# Substitutions in a minibinder against a putative viral M15 peptidase

The surface that the binder covered on this target, a putative M15 peptidase from a prokaryotic dsDNA virus, combined a helix bearing aromatic, aliphatic and charged side chains with nearby strands and loops. The 80-residue minibinder met it mainly through helix 3, with a smaller contribution from helix 1.

Target sequence: MMKYFDYSEFDQKGLKGSGKEFMNPDFLKLCDMLRERFGKPLKVNSGYRSEEYNKKIGGVSNSSHIKGLAADFAISSSADRWKFIKCCFELGITRIGIGNSFIHIDIDTDKTGKLIWDYYGSANKSKKK

Starting binder sequence: MSKAEKAYKELMEMGEKIMDKVENLQKNPSKEEIEELKKLIEEAQKEFDKQKEFLSEDHKFIIELYLMYGEVKLKRLEAQ

Every structure here, and every gain, loss or tie, was computed rather than measured. Each variant was made from, and compared with, the parent sequence, meaning the best binder up to that point.

## 1. D58N, H59K and F61Y

The first variant carried three substitutions in helix 3. The binder's Asp58 had rested against the target's Tyr120, His59 had made no lasting contact, and Phe61 had touched the target's Arg81, Trp82, Ile85 and Ile98. The variant was predicted to bind far better and became the parent sequence.

Asn58 stayed against Tyr120, Lys59 formed a salt bridge with the target's Asp118, and Tyr61 kept all its neighbors except Arg81. Elsewhere, the binder's Asp20 paired with the target's Lys114, and its Ile62 reached the target's Trp117. Removing a negative charge and adding a positive one near Asp118 may have helped, but no substitution could be credited individually.

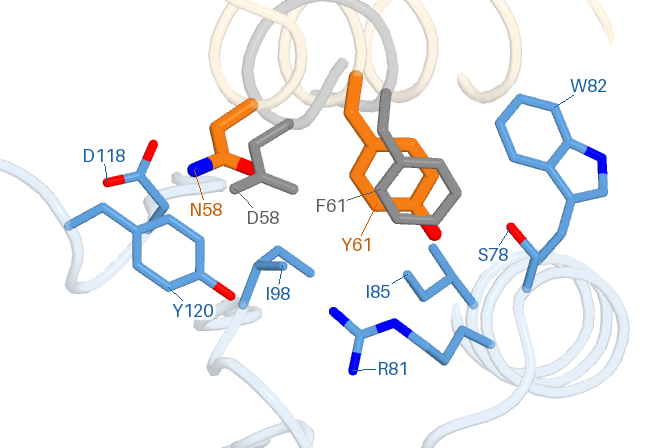
F61Y and D58N are shown near the target's Trp82, Ile98, Asp118 and Tyr120, with old side chains gray, new ones orange and target residues blue. Here and below, any dashes link polar atoms that lie close in one sampled model; the text goes by what most predictions agree on, which may be fewer bonds.

## 2. R76K

In the new parent, Arg76 of helix 3 only grazed the target's Glu90. With R76K, the binder was predicted to hold the target more tightly, and the substitution was carried forward.

Lysine preserved the positive charge and made equally marginal contact with Glu90, so the contacts did not explain the gain.

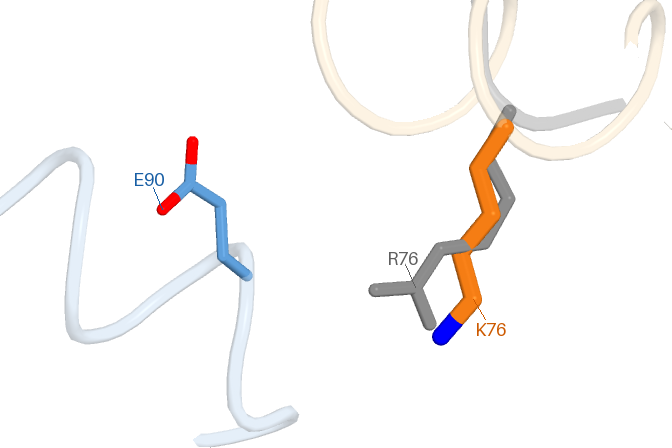
R76K is shown beside the target's Glu90.

## 3. N58W

Asn58 of helix 3 lay against the target's Tyr120. In the N58W variant, computed recognition of the target was far poorer than in the parent, which was retained.

Tryptophan touched the target's Ile98 and Asp118 as well as Tyr120. However, the binder's Tyr61 and Ile62 both lost Ile98, and Ile62 also lost the target's Trp117. The bulky indole probably displaced its neighbors: a residue can gain contacts at the expense of the wider interface.

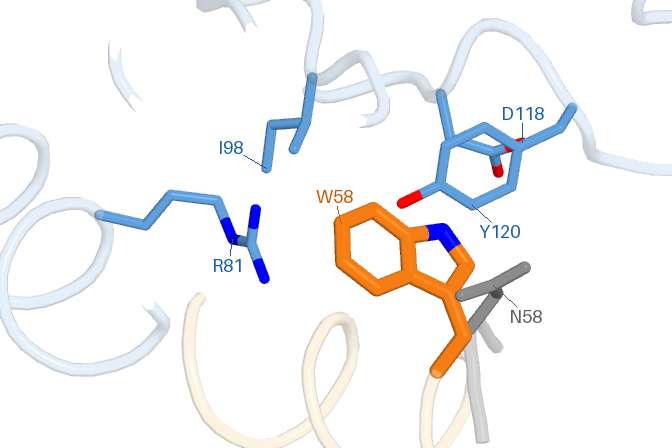
N58W is shown with the target's Arg81, Ile98, Asp118 and Tyr120.

## 4. N58I, V72H and K73Y

Along helix 3, Asn58 touched the target's Tyr120, Val72 leaned on its Lys86, and Lys73 hydrogen-bonded to the backbone of its Phe89. The triple variant was dropped, with far worse predicted binding.

Ile58 reached Ile98, Asp118 and Tyr120 on the target, as tryptophan had. His72 merely brushed Lys86 and Glu90, Tyr73 kept the backbone hydrogen bond, and the binder's Tyr69 lost the target's Thr94. A hydrophobic group beside Asp118 or looser packing at position 72 could have contributed, but the effects were inseparable.

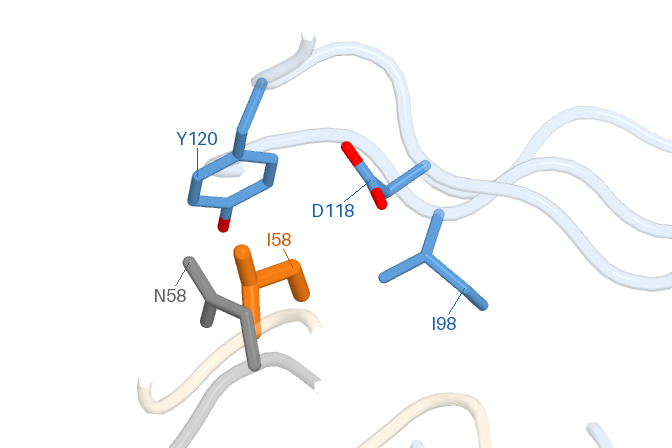
N58I is shown with the target's Ile98, Asp118 and Tyr120.

## 5. I62K and V72R

In helix 3, Ile62 nestled against the target's Ile98 and Trp117, while Val72 met its Lys86. With I62K and V72R, the binder was expected to hold the target far less tightly, and the parent stood.

The variant could not be placed reliably on the target, leaving its contacts unknown. Lysine would have brought charge into a hydrophobic contact, and arginine would have faced the positive Lys86. Either could have been costly.

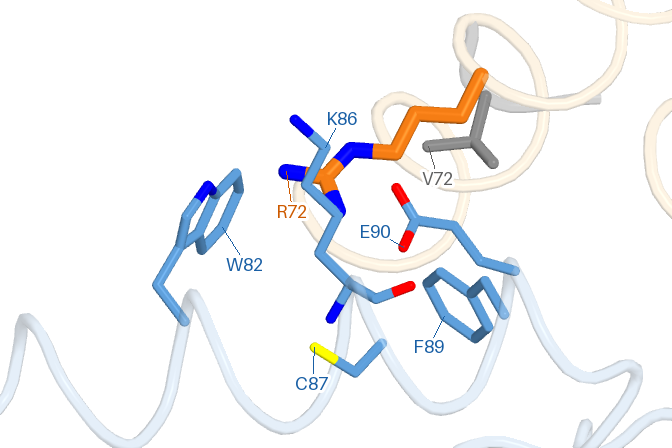
V72R is shown near the target's Lys86, Phe89 and Glu90, with the variant overlaid on the parent's pose.

## 6. E23R

Glu23, in helix 1, formed a salt bridge with the target's Lys114. In the E23R variant, modelled recognition fell far below that of the parent, and the substitution was discarded.

Arginine still lay against Lys114, but now two positive charges sat close together. Trading attraction for repulsion was the likely cause. The binder's Tyr61 and Ile62 also lost the target's Ile98, suggesting that the disturbance spread to helix 3.

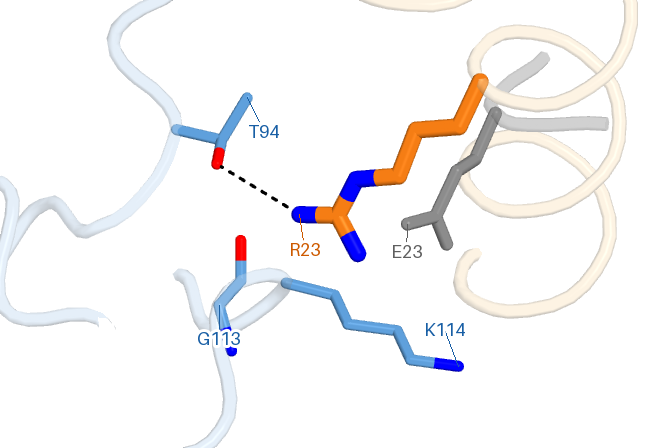
E23R is shown with the target's Thr94, Gly113 and Lys114.

## 7. Y8F and M68F

Tyr8 of helix 1 had hydrogen-bonded to the target's Asp118 in the starting design, but had no persistent partner in this parent. Met68 of helix 3 sat among the target's Trp82, Ile85, Lys86 and Phe89. The Y8F/M68F variant was predicted to bind far worse and was set aside.

Phe8 likewise had no regular contact. Phe68 lost Ile85, and the binder's Val72 lost Lys86. A rigid ring may have fitted this space less well than flexible methionine, although Y8F could not be excluded as a cause.

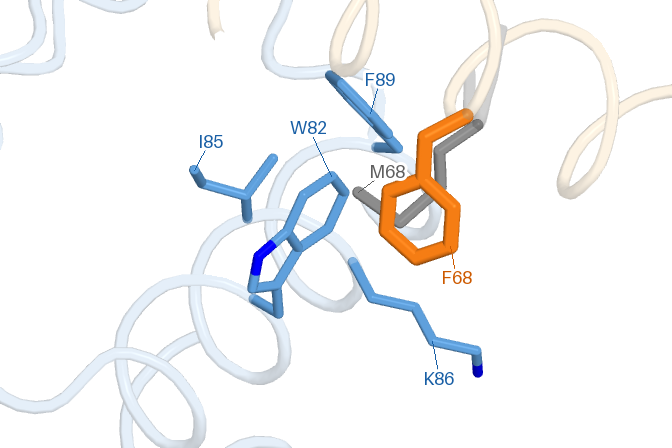
M68F is shown among the target's Trp82, Ile85, Lys86 and Phe89.

## 8. M68S

This variant changed only Met68, which spanned the target's helix from Trp82 to Phe89. With M68S, predicted binding was far weaker, so methionine stayed.

No dependable model of the complex emerged. Small, polar serine presumably could not cover the hydrophobic surface that methionine had buried, pointing to position 68 as an anchor.

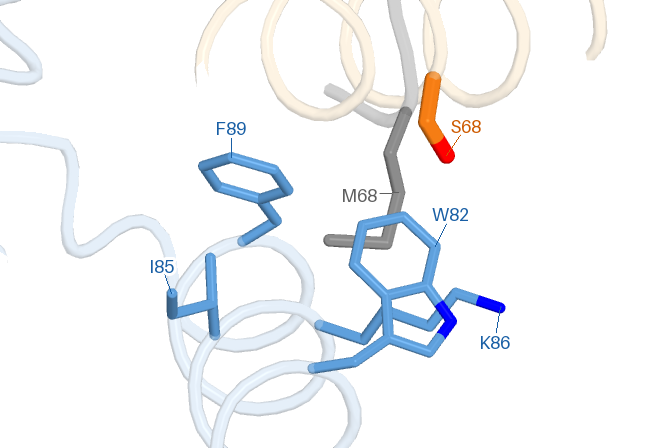
M68S is shown with the target's Trp82, Ile85, Lys86 and Phe89.

## 9. V72R

Val72, which rested on the target's Lys86, was now replaced by itself. In the V72R variant, computed recognition was far poorer than in the parent, and valine was retained.

The binding arrangement was again uncertain. Arginine's length, or its charge beside Lys86, may have been responsible. V72R alone was thus enough to cause a large loss, and the cost of I62K in variant 5 remained unknown.

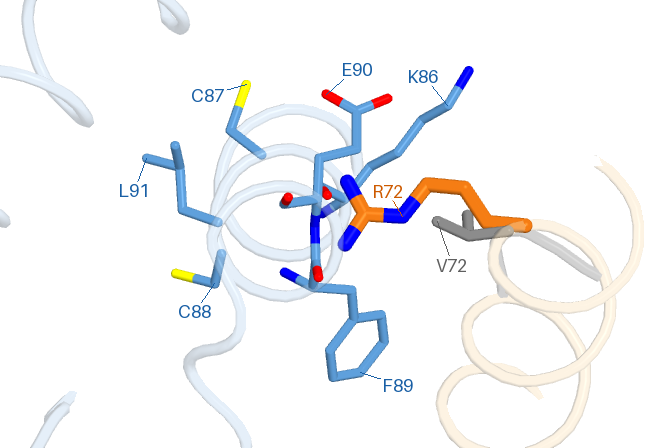
V72R is shown near the target's Lys86, Phe89, Glu90 and Leu91, with the variant overlaid on the parent's pose.

## 10. Y66D and M68S

Tyr66 of helix 3 lay against the target's Ile116 and hydrogen-bonded to its backbone, while Met68 covered the target's helix. The Y66D/M68S variant was rejected, with far worse predicted binding.

Its position on the target could not be established. Aspartate lacks tyrosine's reach and aromatic surface, but M68S had already caused a large loss alone, so this variant revealed little about position 66.

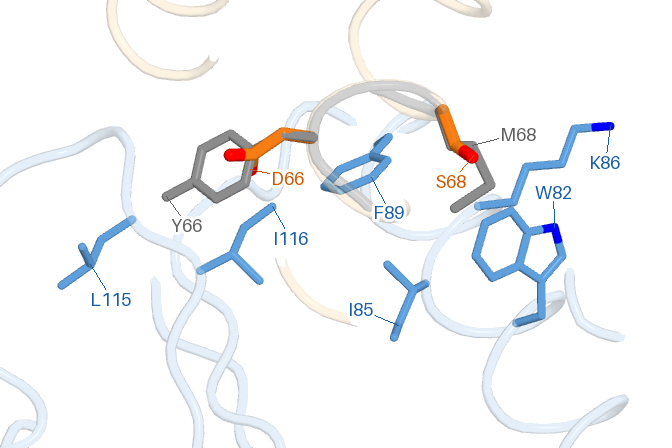
M68S and Y66D are shown near the target's Trp82, Ile85, Phe89 and Ile116, with the variant overlaid on the parent's pose.

## 11. M12L and E16S

In helix 1, Met12 made glancing contact with the target's Ile116, and Glu16 had no consistent partner. With M12L and E16S, the binder was predicted to bind more tightly, and this became the parent sequence.

Neither new residue engaged the target consistently, so the contacts offered no explanation. An indirect effect on the binder's own packing or charge was possible, from either substitution or both.

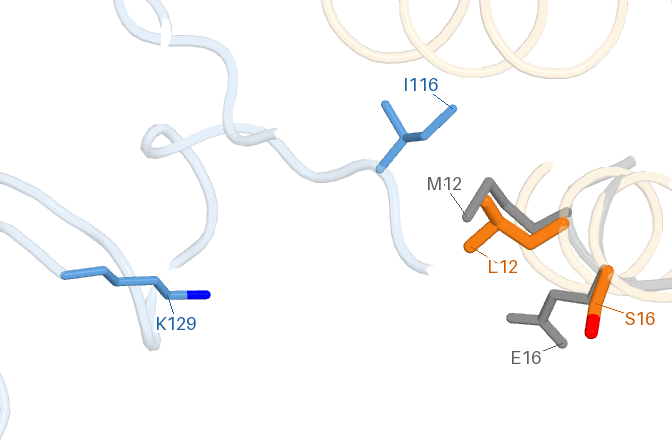
M12L and E16S are shown with the target's Ile116 and Lys129.

## 12. K76M

Lys76, introduced in variant 2, only skimmed the target's Glu90. In the K76M variant, computed recognition improved over the parent, and methionine was carried forward.

Met76 settled against Glu90. Neither arginine nor lysine had formed a salt bridge there, so contact with the glutamate's aliphatic portion may have been worth more than a nearby opposite charge.

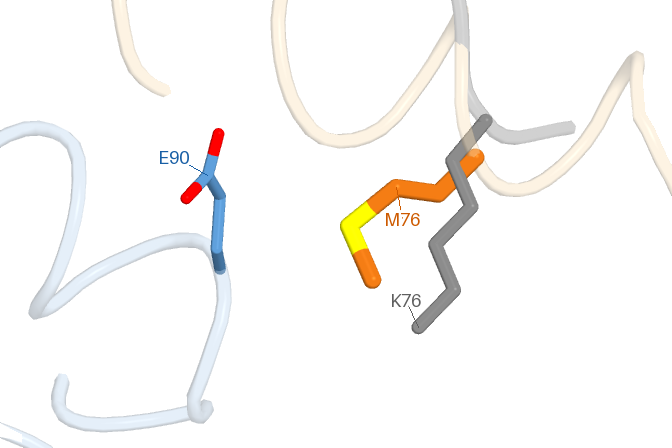
K76M is shown beside the target's Glu90.

## 13. E64F

Glu64 of helix 3 lay against the target's Trp82. The E64F variant brought no clear gain or loss in predicted binding, and the parent was kept.

Phenylalanine also touched Trp82, but the binder's Tyr61 and Leu65 lost that residue, and its Met68 lost the target's Ile85. Any benefit from pairing aromatic rings was perhaps offset by these losses.

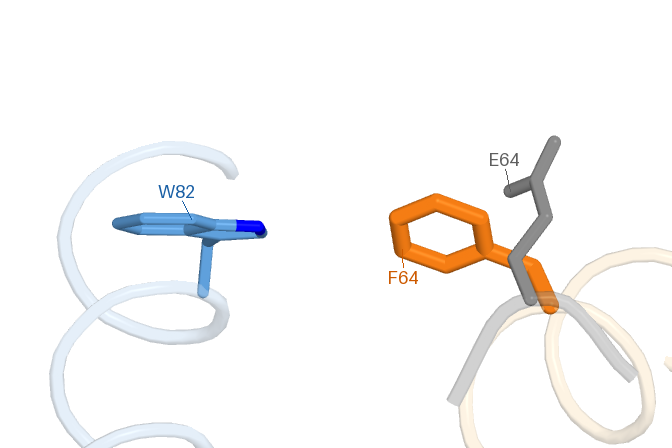
E64F is shown beside the target's Trp82.

## 14. K73V

Lys73 of helix 3 hydrogen-bonded to the backbone of the target's Phe89. With K73V, the binder was expected to bind far less tightly, so lysine remained.

Valine made no sustained contact with the target. Its short side chain cannot form hydrogen bonds, and losing this polar link probably accounted for the decline.

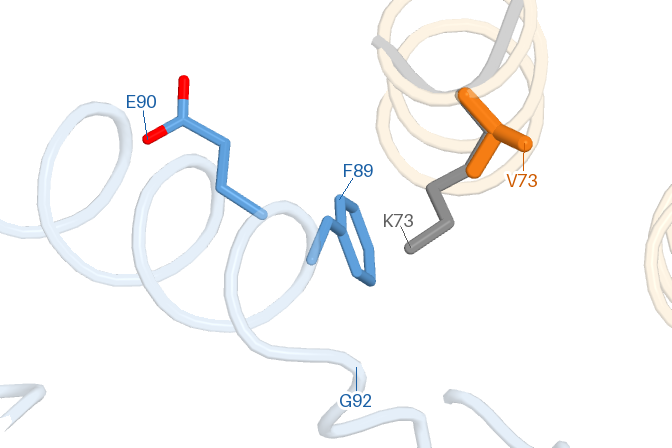
K73V is shown with the target's Phe89, Glu90 and Gly92.

## 15. K73E

The same lysine, with its bond to the target's Phe89 backbone, was next exchanged for glutamate. In the K73E variant, modelled recognition was far poorer than in the parent, which again stood.

Glu73 scarcely reached Phe89, and the binder's Met76 lost the target's Glu90. Like valine, a charged glutamate cannot donate a side-chain hydrogen bond to a backbone carbonyl, and it may also have repelled Glu90. Tyrosine, a donor, had kept the bond in variant 4, though its accompanying substitutions obscured whether it was an adequate replacement.

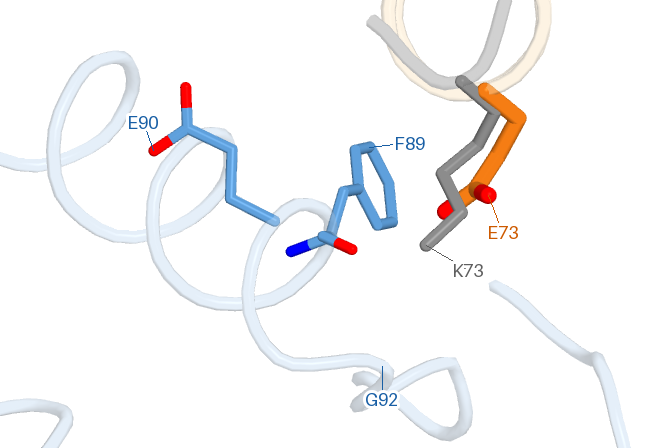
K73E is shown with the target's Phe89, Glu90 and Gly92.

## 16. D20Y

Asp20 of helix 1 formed a salt bridge with the target's Lys114. The D20Y variant was predicted to bind about as well as the parent and was not adopted.

Tyrosine lay against Lys114 without a salt bridge. Contact between the ring and the lysine chain may have compensated, particularly with the binder's Glu23 still available to pair with the charge.

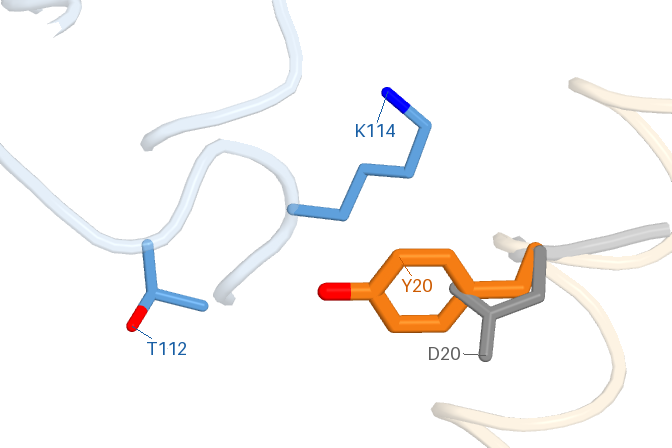
D20Y is shown with the target's Thr112 and Lys114.

## The resulting design and the target's preferences

The best design was variant 12, which differed from the start by M12L, E16S, D58N, H59K, F61Y and R76M. It was predicted to bind far better than the starting design, with a confidently modelled interface. Its Lys59 no longer showed the salt bridge seen in variant 1.

Final binder sequence: MSKAEKAYKELLEMGSKIMDKVENLQKNPSKEEIEELKKLIEEAQKEFDKQKEFLSENKKYIIELYLMYGEVKLKMLEAQ

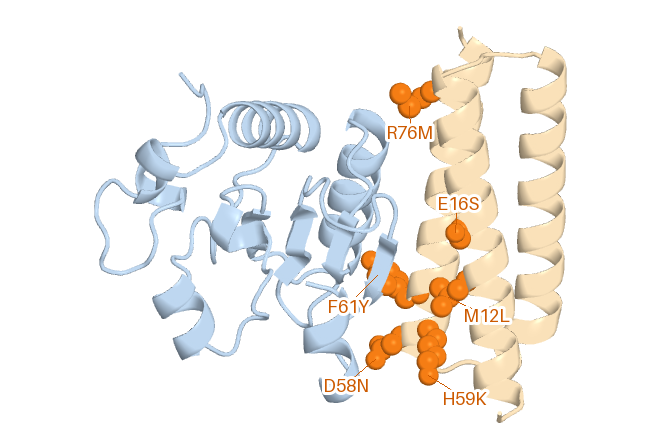
The final complex is shown with the target pale blue, the binder pale orange and the side chains that differ from the start as orange spheres.

The predictions favored a largely hydrophobic face on helix 3. The binder's Tyr61, Ile62, Leu65, Met68 and Tyr69 together covered the target's Trp82, Ile85, Phe89, Ile98 and Trp117, although not all were tested individually. Position 68 favored a long, flexible, nonpolar side chain, position 72 compact valine beside the target's Lys86, and position 76 methionine against its Glu90.

Around that face, the models favored a hydrogen-bond donor at binder position 73 for the target's Phe89 backbone, and an acidic residue at position 23 for its Lys114. The binder's Tyr66 supplied another backbone bond, to the target's Ile116, though its value was never isolated. Positions 20 and 64 each tolerated an aromatic ring without benefit.

The changes to avoid, on these predictions, were tryptophan's bulk at binder position 58, a small polar residue at 68, arginine at 23 or 72 facing the target's lysines, and side chains at 73 that could not maintain the backbone hydrogen bond.